FliS is a bacterial chaperone that escorts flagellin before its export to the growing flagellum. The site considered here is mostly helical and mixes hydrophobic side chains with charged ones. The binder is an antibody Fv, made of heavy-chain (HC) and light-chain (LC) variable domains. Every structure and every effect on binding described here comes from computation rather than experiment.

Target sequence: MSQTYYEENPAELDRWLRRCDEVLALLDCALRGCHTRSHPVVQESLRESMQCLELASEDIAGRVLGILDFCITESEQGRFDEAAEALADLKESWTEAIASIRRDRNRAANFN

Starting antibody: VH: EVQLVESGGGLVQPGGSLRLSCAASGYNSYLLNMNWVRQAPGKGLEWMGWINILFDVRIYADSVKGRFTFSLDTSKSTAYLQMNSLRAEDTAVYYCARARGKRGFQYWGQGTLVTVSS VL: DIQMTQSPSSLSASVGDRVTITCKASQNINSYLAWYQQKPGKAPKALIYSASSLASGVPYRFSGSGSGTDFTLTISSLQPEDFATYYCQQAYSYPRTFGQGTKVEIK

Numbering is sequential along each chain. Antibody residues carry HC or LC, and all others belong to FliS. Each variant is built on and compared with the reference, the best design so far.

At the start, HC Tyr30 lies against Gly66 and Ile67, HC Leu54 and HC Phe55 meet the hydrophobic surface around Trp94, and HC Arg98 forms a salt bridge with Asp89.

The first variant is HC Leu32Ile + HC Ile53Met. HC Leu32 packs against Leu90, while HC Ile53 only grazes Ile60. Predicted binding is unchanged. The methionine rests on Ile60, but the new isoleucine hardly reaches Leu90 or Ser93, so a gain and a loss may cancel.

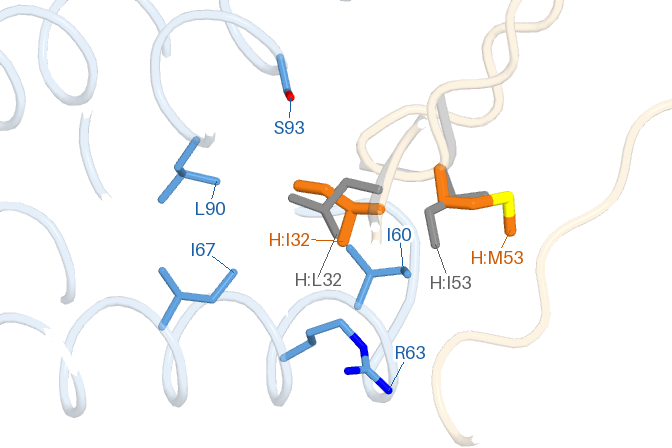
HC Leu32Ile + HC Ile53Met near Ile60, Leu90 and Ser93, with old side chains in gray, new ones in orange and target residues in blue. The close-ups each come from a single predicted structure, whose polar contacts are dashed; some don't hold up in repeat predictions, and the text doesn't count them.

HC Leu32His + HC Asn33Asp replaces the same leucine along with its CDR-H1 neighbor, which hydrogen-bonds to Ser93. The pair is predicted to be tolerated. Both new side chains hydrogen-bond to Ser93, but HC Leu54 loses its packing on Leu90, Ser93 and Trp94, perhaps offsetting the extra bond.

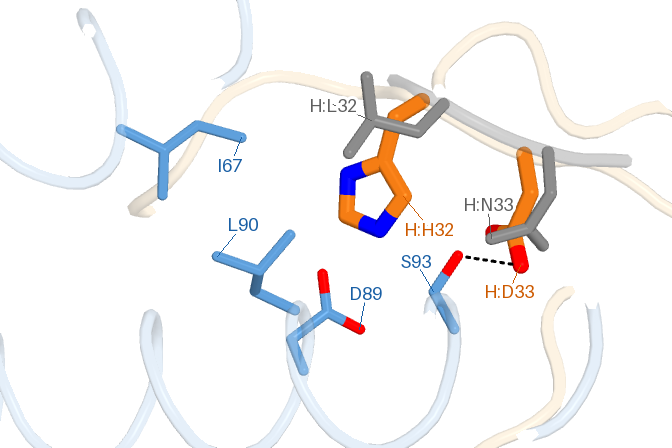
HC Leu32His + HC Asn33Asp with Asp89, Leu90 and Ser93.

HC Asn33Asp + HC Ile53Thr again alters the partner of Ser93, together with the light contact to Ile60. This variant ranks level with the reference. Aspartate keeps the hydrogen bond, and threonine only brushes Ile60. The HC Arg98 salt bridge and a backbone hydrogen bond from HC Gly101 to Glu92 disappear at no evident cost.

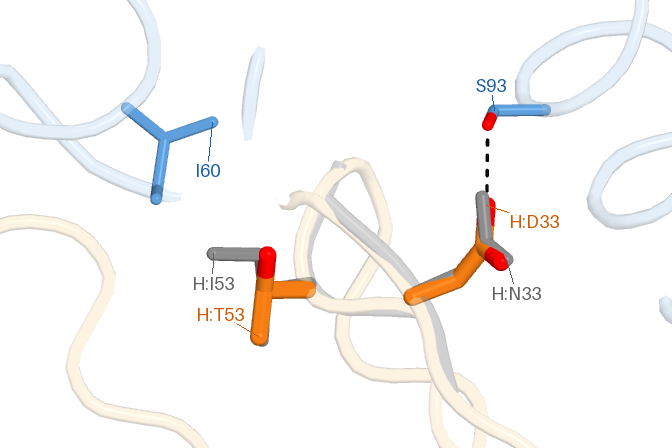
HC Asn33Asp + HC Ile53Thr beside Ser93 and Ile60.

HC Ser29Ile changes a residue just within reach of Ala86 and Asp89. Predicted binding stays about the same. Isoleucine finds no stable partner, and the HC Gly101 bond is lost again, suggesting that neither the serine nor that bond contributes much.

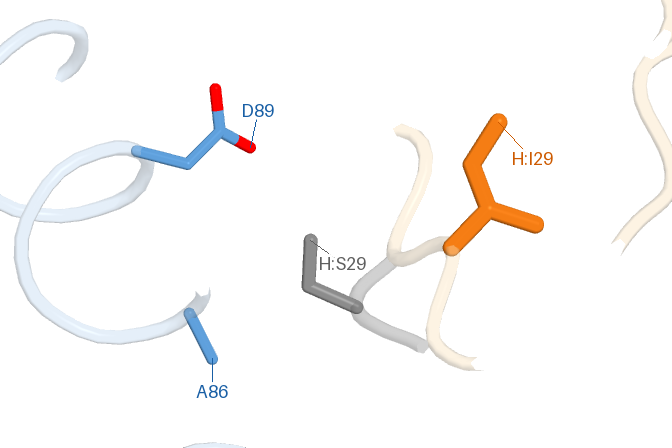
HC Ser29Ile near Ala86 and Asp89.

HC Ser29Glu + HC Leu32Val changes that serine and the leucine on Leu90. Predicted binding is sharply reduced. No reliable pose emerges, so contacts cannot explain why. Plausibly the glutamate is repelled by Asp89 while the shorter valine falls short of Leu90.

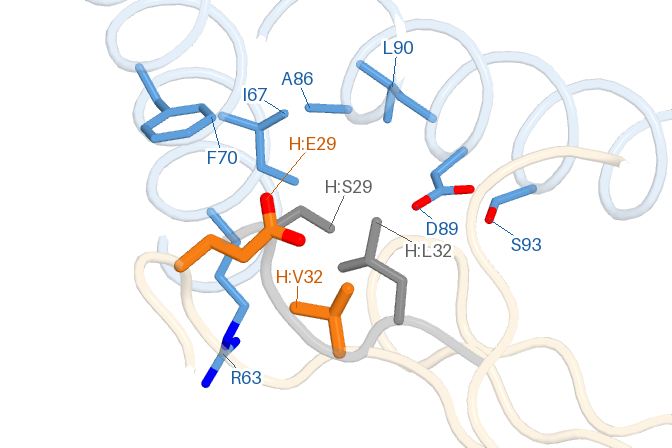
HC Ser29Glu + HC Leu32Val with Ala86, Asp89 and Leu90.

Next comes HC Tyr27Phe + HC Phe55Leu. The tyrosine skims Asp89, while HC Phe55, in CDR-H2, sits among Trp16, Cys20, Leu55, Trp94, Ala97, Ile98 and Ile101. The variant is predicted to be tolerated. HC Phe27 makes no lasting contact, and the leucine keeps all the old partners except Cys20 and Leu55. HC Leu54 picks up the target's Leu55, and HC Asn28 gains a hydrogen bond to Glu85. This pocket apparently needs hydrophobic filling more than an aromatic ring.

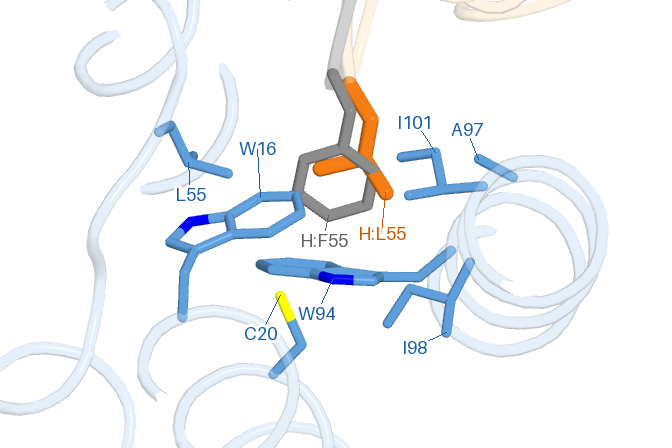
HC Phe55Leu among Trp16, Trp94, Ala97, Ile98 and Ile101.

In HC Asn33Asp + LC Tyr94Phe, the Ser93 partner changes alongside a CDR-L3 tyrosine that barely reaches Glu96. This variant ranks higher and becomes the reference. Aspartate holds Ser93, phenylalanine packs against Glu96, and HC Lys102 gains a salt bridge to that glutamate. Since HC Asn33Asp brought no gain in earlier pairs, better contact around Glu96 is a likely cause, though neither mutation is tested alone.

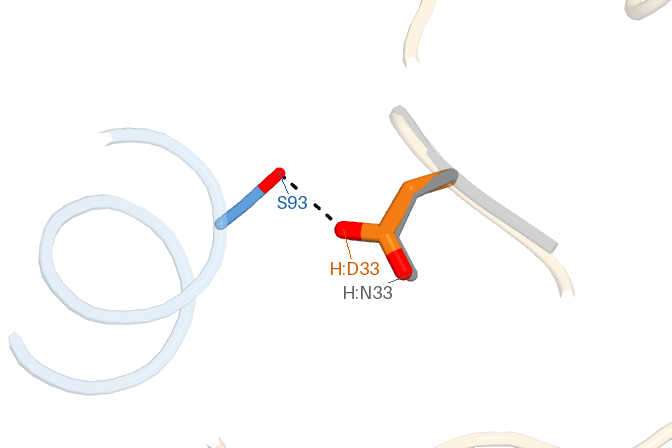
HC Asn33Asp beside Ser93.

LC Tyr92Asp + LC Ser93Gly replaces a tyrosine with no consistent contact and a serine that grazes the target's Arg103. Predicted binding is unchanged. Neither new residue engages FliS, so these positions seem peripheral.

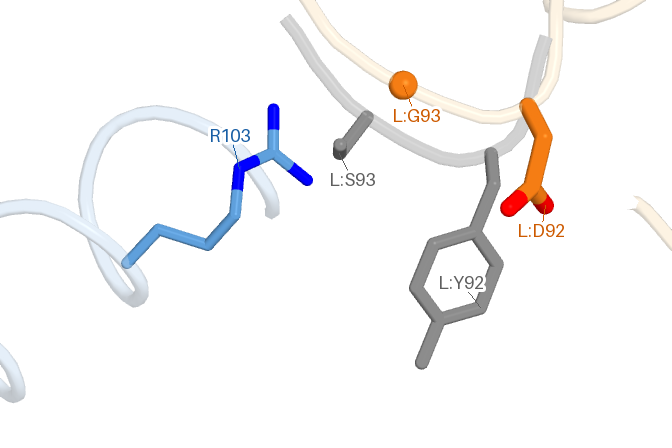
LC Tyr92Asp + LC Ser93Gly near the target's Arg103.

HC Tyr30Phe removes the hydroxyl from a ring that lies against Arg63 and Ile67 in the current reference. The mutation is predicted to be advantageous and is carried forward. The partners stay the same, so contacts alone do not explain the gain. A hydroxyl sheds water when buried, and phenylalanine may avoid that cost.

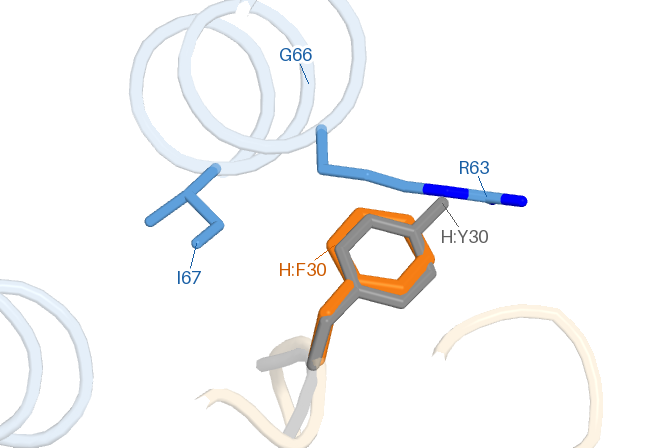
HC Tyr30Phe against Arg63, Gly66 and Ile67.

HC Leu54Tyr + HC Phe55Asp changes the leucine on Leu90, Ser93 and Trp94 together with the phenylalanine in the pocket. It ranks far lower, and no dependable pose is found. Burying a carboxylate among hydrophobic side chains is probably costly, and tyrosine may also be too bulky for its place.

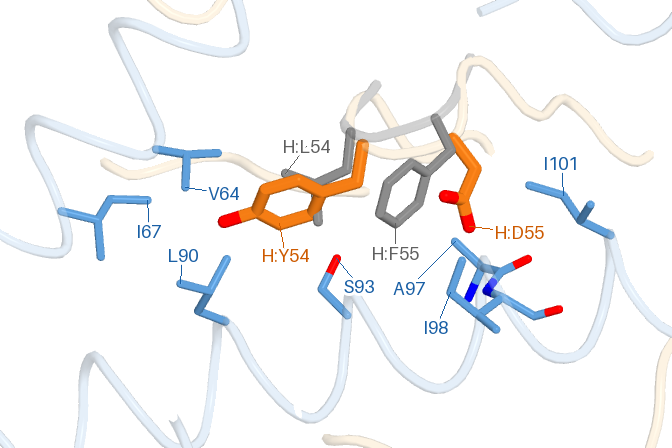
HC Leu54Tyr + HC Phe55Asp, laid onto the earlier design's pose, near Leu90, Ser93, Ala97 and Ile98.

HC Phe55His + HC Gly101Phe alters the pocket residue and the CDR-H3 glycine whose backbone bonds to Glu92. Predicted binding is greatly reduced. Histidine touches Trp16, Trp94 and Ala97 and hydrogen-bonds to Trp94, but loses Cys20, Leu55, Ile98 and Ile101. HC Phe101 keeps the backbone bond and reaches Ala88, while the HC Lys102 salt bridge breaks. A polar ring probably suits the pocket poorly, although the bulk added to CDR-H3 may share responsibility.

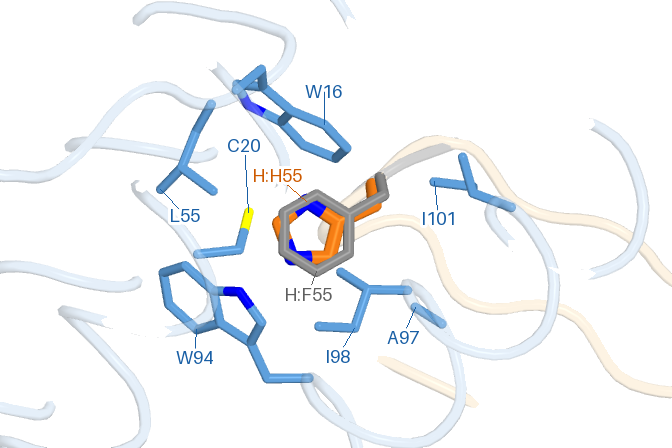
HC Phe55His with Trp16, Trp94, Ala97, Ile98 and Ile101.

HC Asp56Met + HC Lys102His replaces an aspartate that brushes Ser2 and the lysine paired with Glu96, which also lies near the target's like-charged Arg103. The variant is predicted to be damaging. Methionine packs on Gln3, but histidine scarcely meets Glu96, and HC Arg98 loses Asp89. Histidine is mostly uncharged at neutral pH, so weaker pairing with the acidic surface is a likely reason.

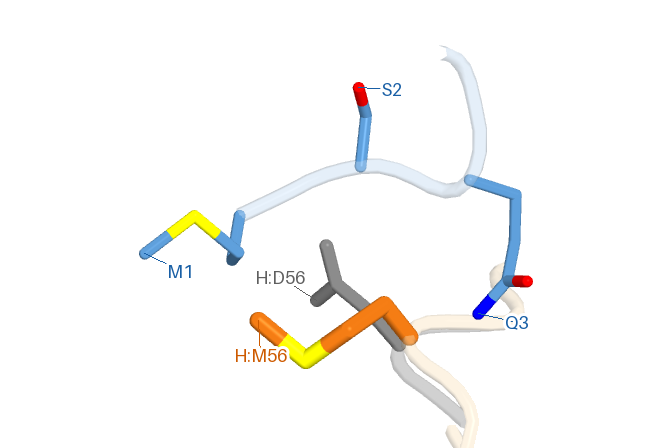
HC Asp56Met near Met1, Ser2 and Gln3.

HC Leu54Trp + HC Asp56Ile changes the leucine on Leu90, Ser93 and Trp94 and the aspartate near Ser2. It ranks far below the reference. Tryptophan keeps Trp94 but otherwise lies against Leu53, Leu55, Ile60 and Val64, and isoleucine meets Ala56. HC Asn52 loses its hydrogen bond to the Ser93 backbone, and HC Phe55 loses Leu55. The large ring may disturb the seating of CDR-H2, a reminder that more contacts need not mean a better fit.

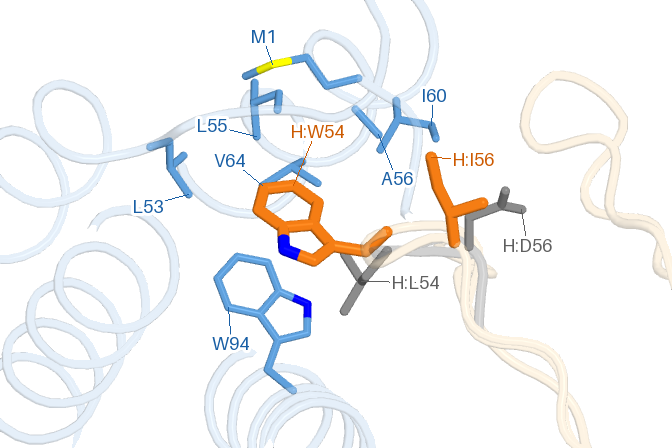
HC Leu54Trp + HC Asp56Ile with Leu55, Ala56, Ile60, Val64 and Trp94.

HC Leu32Tyr + HC Ile53Leu revisits the residues that now pack on Leu90 and Ile60, respectively. Predicted binding is improved, and both mutations are kept. Tyrosine packs against Ile67, Asp89, Leu90 and Ser93 and hydrogen-bonds to Asp89 and the Leu90 backbone, while leucine stays on Ile60. HC Phe30 gains Val64, HC Arg100 gains Asp89, and HC Leu54 forms a backbone hydrogen bond with Ala56, though HC Phe55 loses Ile101. A ring with a polar tip suits this mixed surface and plausibly drives the gain, but its effect is not isolated.

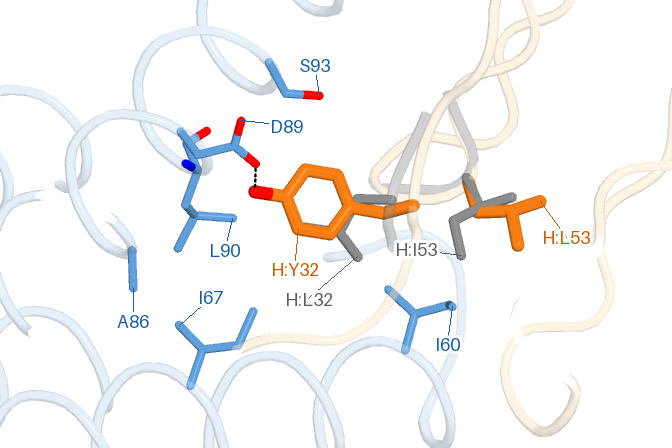
HC Leu32Tyr + HC Ile53Leu with Ile60, Ile67, Asp89, Leu90 and Ser93.

HC Phe55Leu + HC Gly101Val changes the pocket phenylalanine and a glycine that now only skims Glu92 and Glu96. The pair ranks higher and becomes the reference. Leucine gives up Cys20 and Leu55 but recovers Ile101, and valine has no steady partner. CDR-H3 swaps contacts: HC Arg103 packs on both glutamates and forms a salt bridge with Glu96, while the bridges from HC Arg100 to Glu92 and HC Lys102 to Glu96 go. Because HC Phe55Leu brought no gain in an earlier pair, valine may help by reshaping the loop, though this remains an inference.

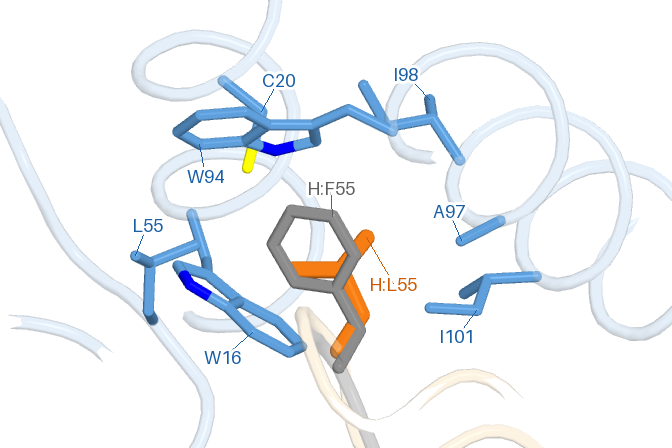
HC Phe55Leu in the pocket lined by Trp16, Trp94, Ala97, Ile98 and Ile101.

HC Val57Leu + LC Arg96Leu replaces a valine resting on Ala97 and Ile101 and an arginine that forms a salt bridge with Glu96. The variant is predicted to be severely damaging. HC Leu57 keeps only Ile101, LC Leu96 loses touch with FliS, and the pose shifts. The LC gains contacts with the target's Arg103, but HC Tyr32 loses its bond to Leu90, HC Asp33 its bond to Ser93, and HC Trp50 its packing on Glu96. The arginine may anchor the orientation, although the larger residue at HC position 57 could also displace it.

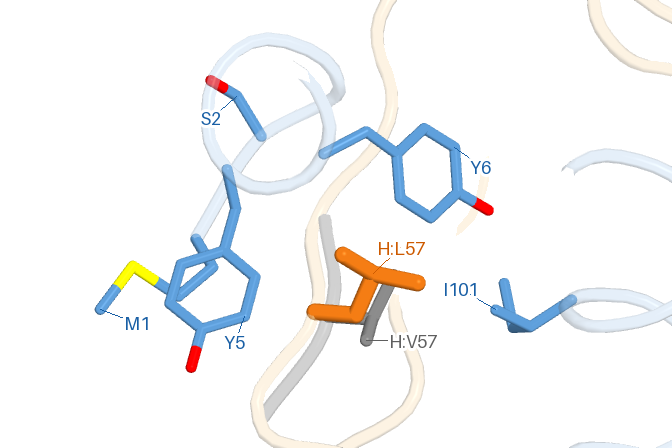
HC Val57Leu near Tyr5, Tyr6 and Ile101, with the old binder laid onto the new pose.

The best design overall carries HC Tyr30Phe + HC Leu32Tyr + HC Asn33Asp + HC Ile53Leu + HC Phe55Leu + HC Gly101Val + LC Tyr94Phe. It ranks far higher than the starting antibody, and its interface is modelled with confidence.

Final antibody: VH: EVQLVESGGGLVQPGGSLRLSCAASGYNSFLYDMNWVRQAPGKGLEWMGWINLLLDVRIYADSVKGRFTFSLDTSKSTAYLQMNSLRAEDTAVYYCARARVKRGFQYWGQGTLVTVSS VL: DIQMTQSPSSLSASVGDRVTITCKASQNINSYLAWYQQKPGKAPKALIYSASSLASGVPYRFSGSGSGTDFTLTISSLQPEDFATYYCQQAYSFPRTFGQGTKVEIK

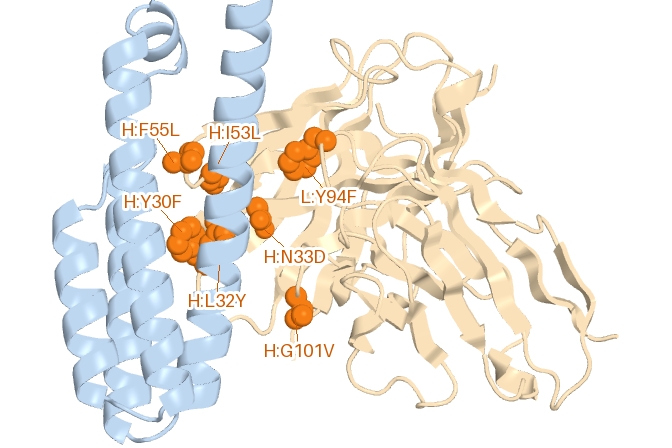
The whole final complex, with FliS in pale blue, the antibody in pale orange and side chains that differ from the start as orange spheres.

Against FliS, the predictions favor a hydrophobic center bordered by hydrogen bonds and positive charge. HC position 55 wants leucine or phenylalanine in the pocket around Trp16 and Trp94, flanked by HC Leu54 and HC Val57. Phenylalanine suits HC position 30 against Ile67, and tyrosine at HC position 32 offers both packing and hydrogen bonds around Asp89 and Leu90. HC Asp33 and HC Asn52 supply polar partners for Ser93. The acidic row of Glu85, Asp89, Glu92 and Glu96 is met by HC Arg98, HC Arg100, HC Arg103 and LC Arg96, with LC Phe94 packing alongside.

The changes to avoid are less certain, since each was tested in a pair. The predictions disfavor polar or charged residues at HC position 55, large aromatics at HC position 54, glutamate at HC position 29, and removing the positive charges that face Glu96.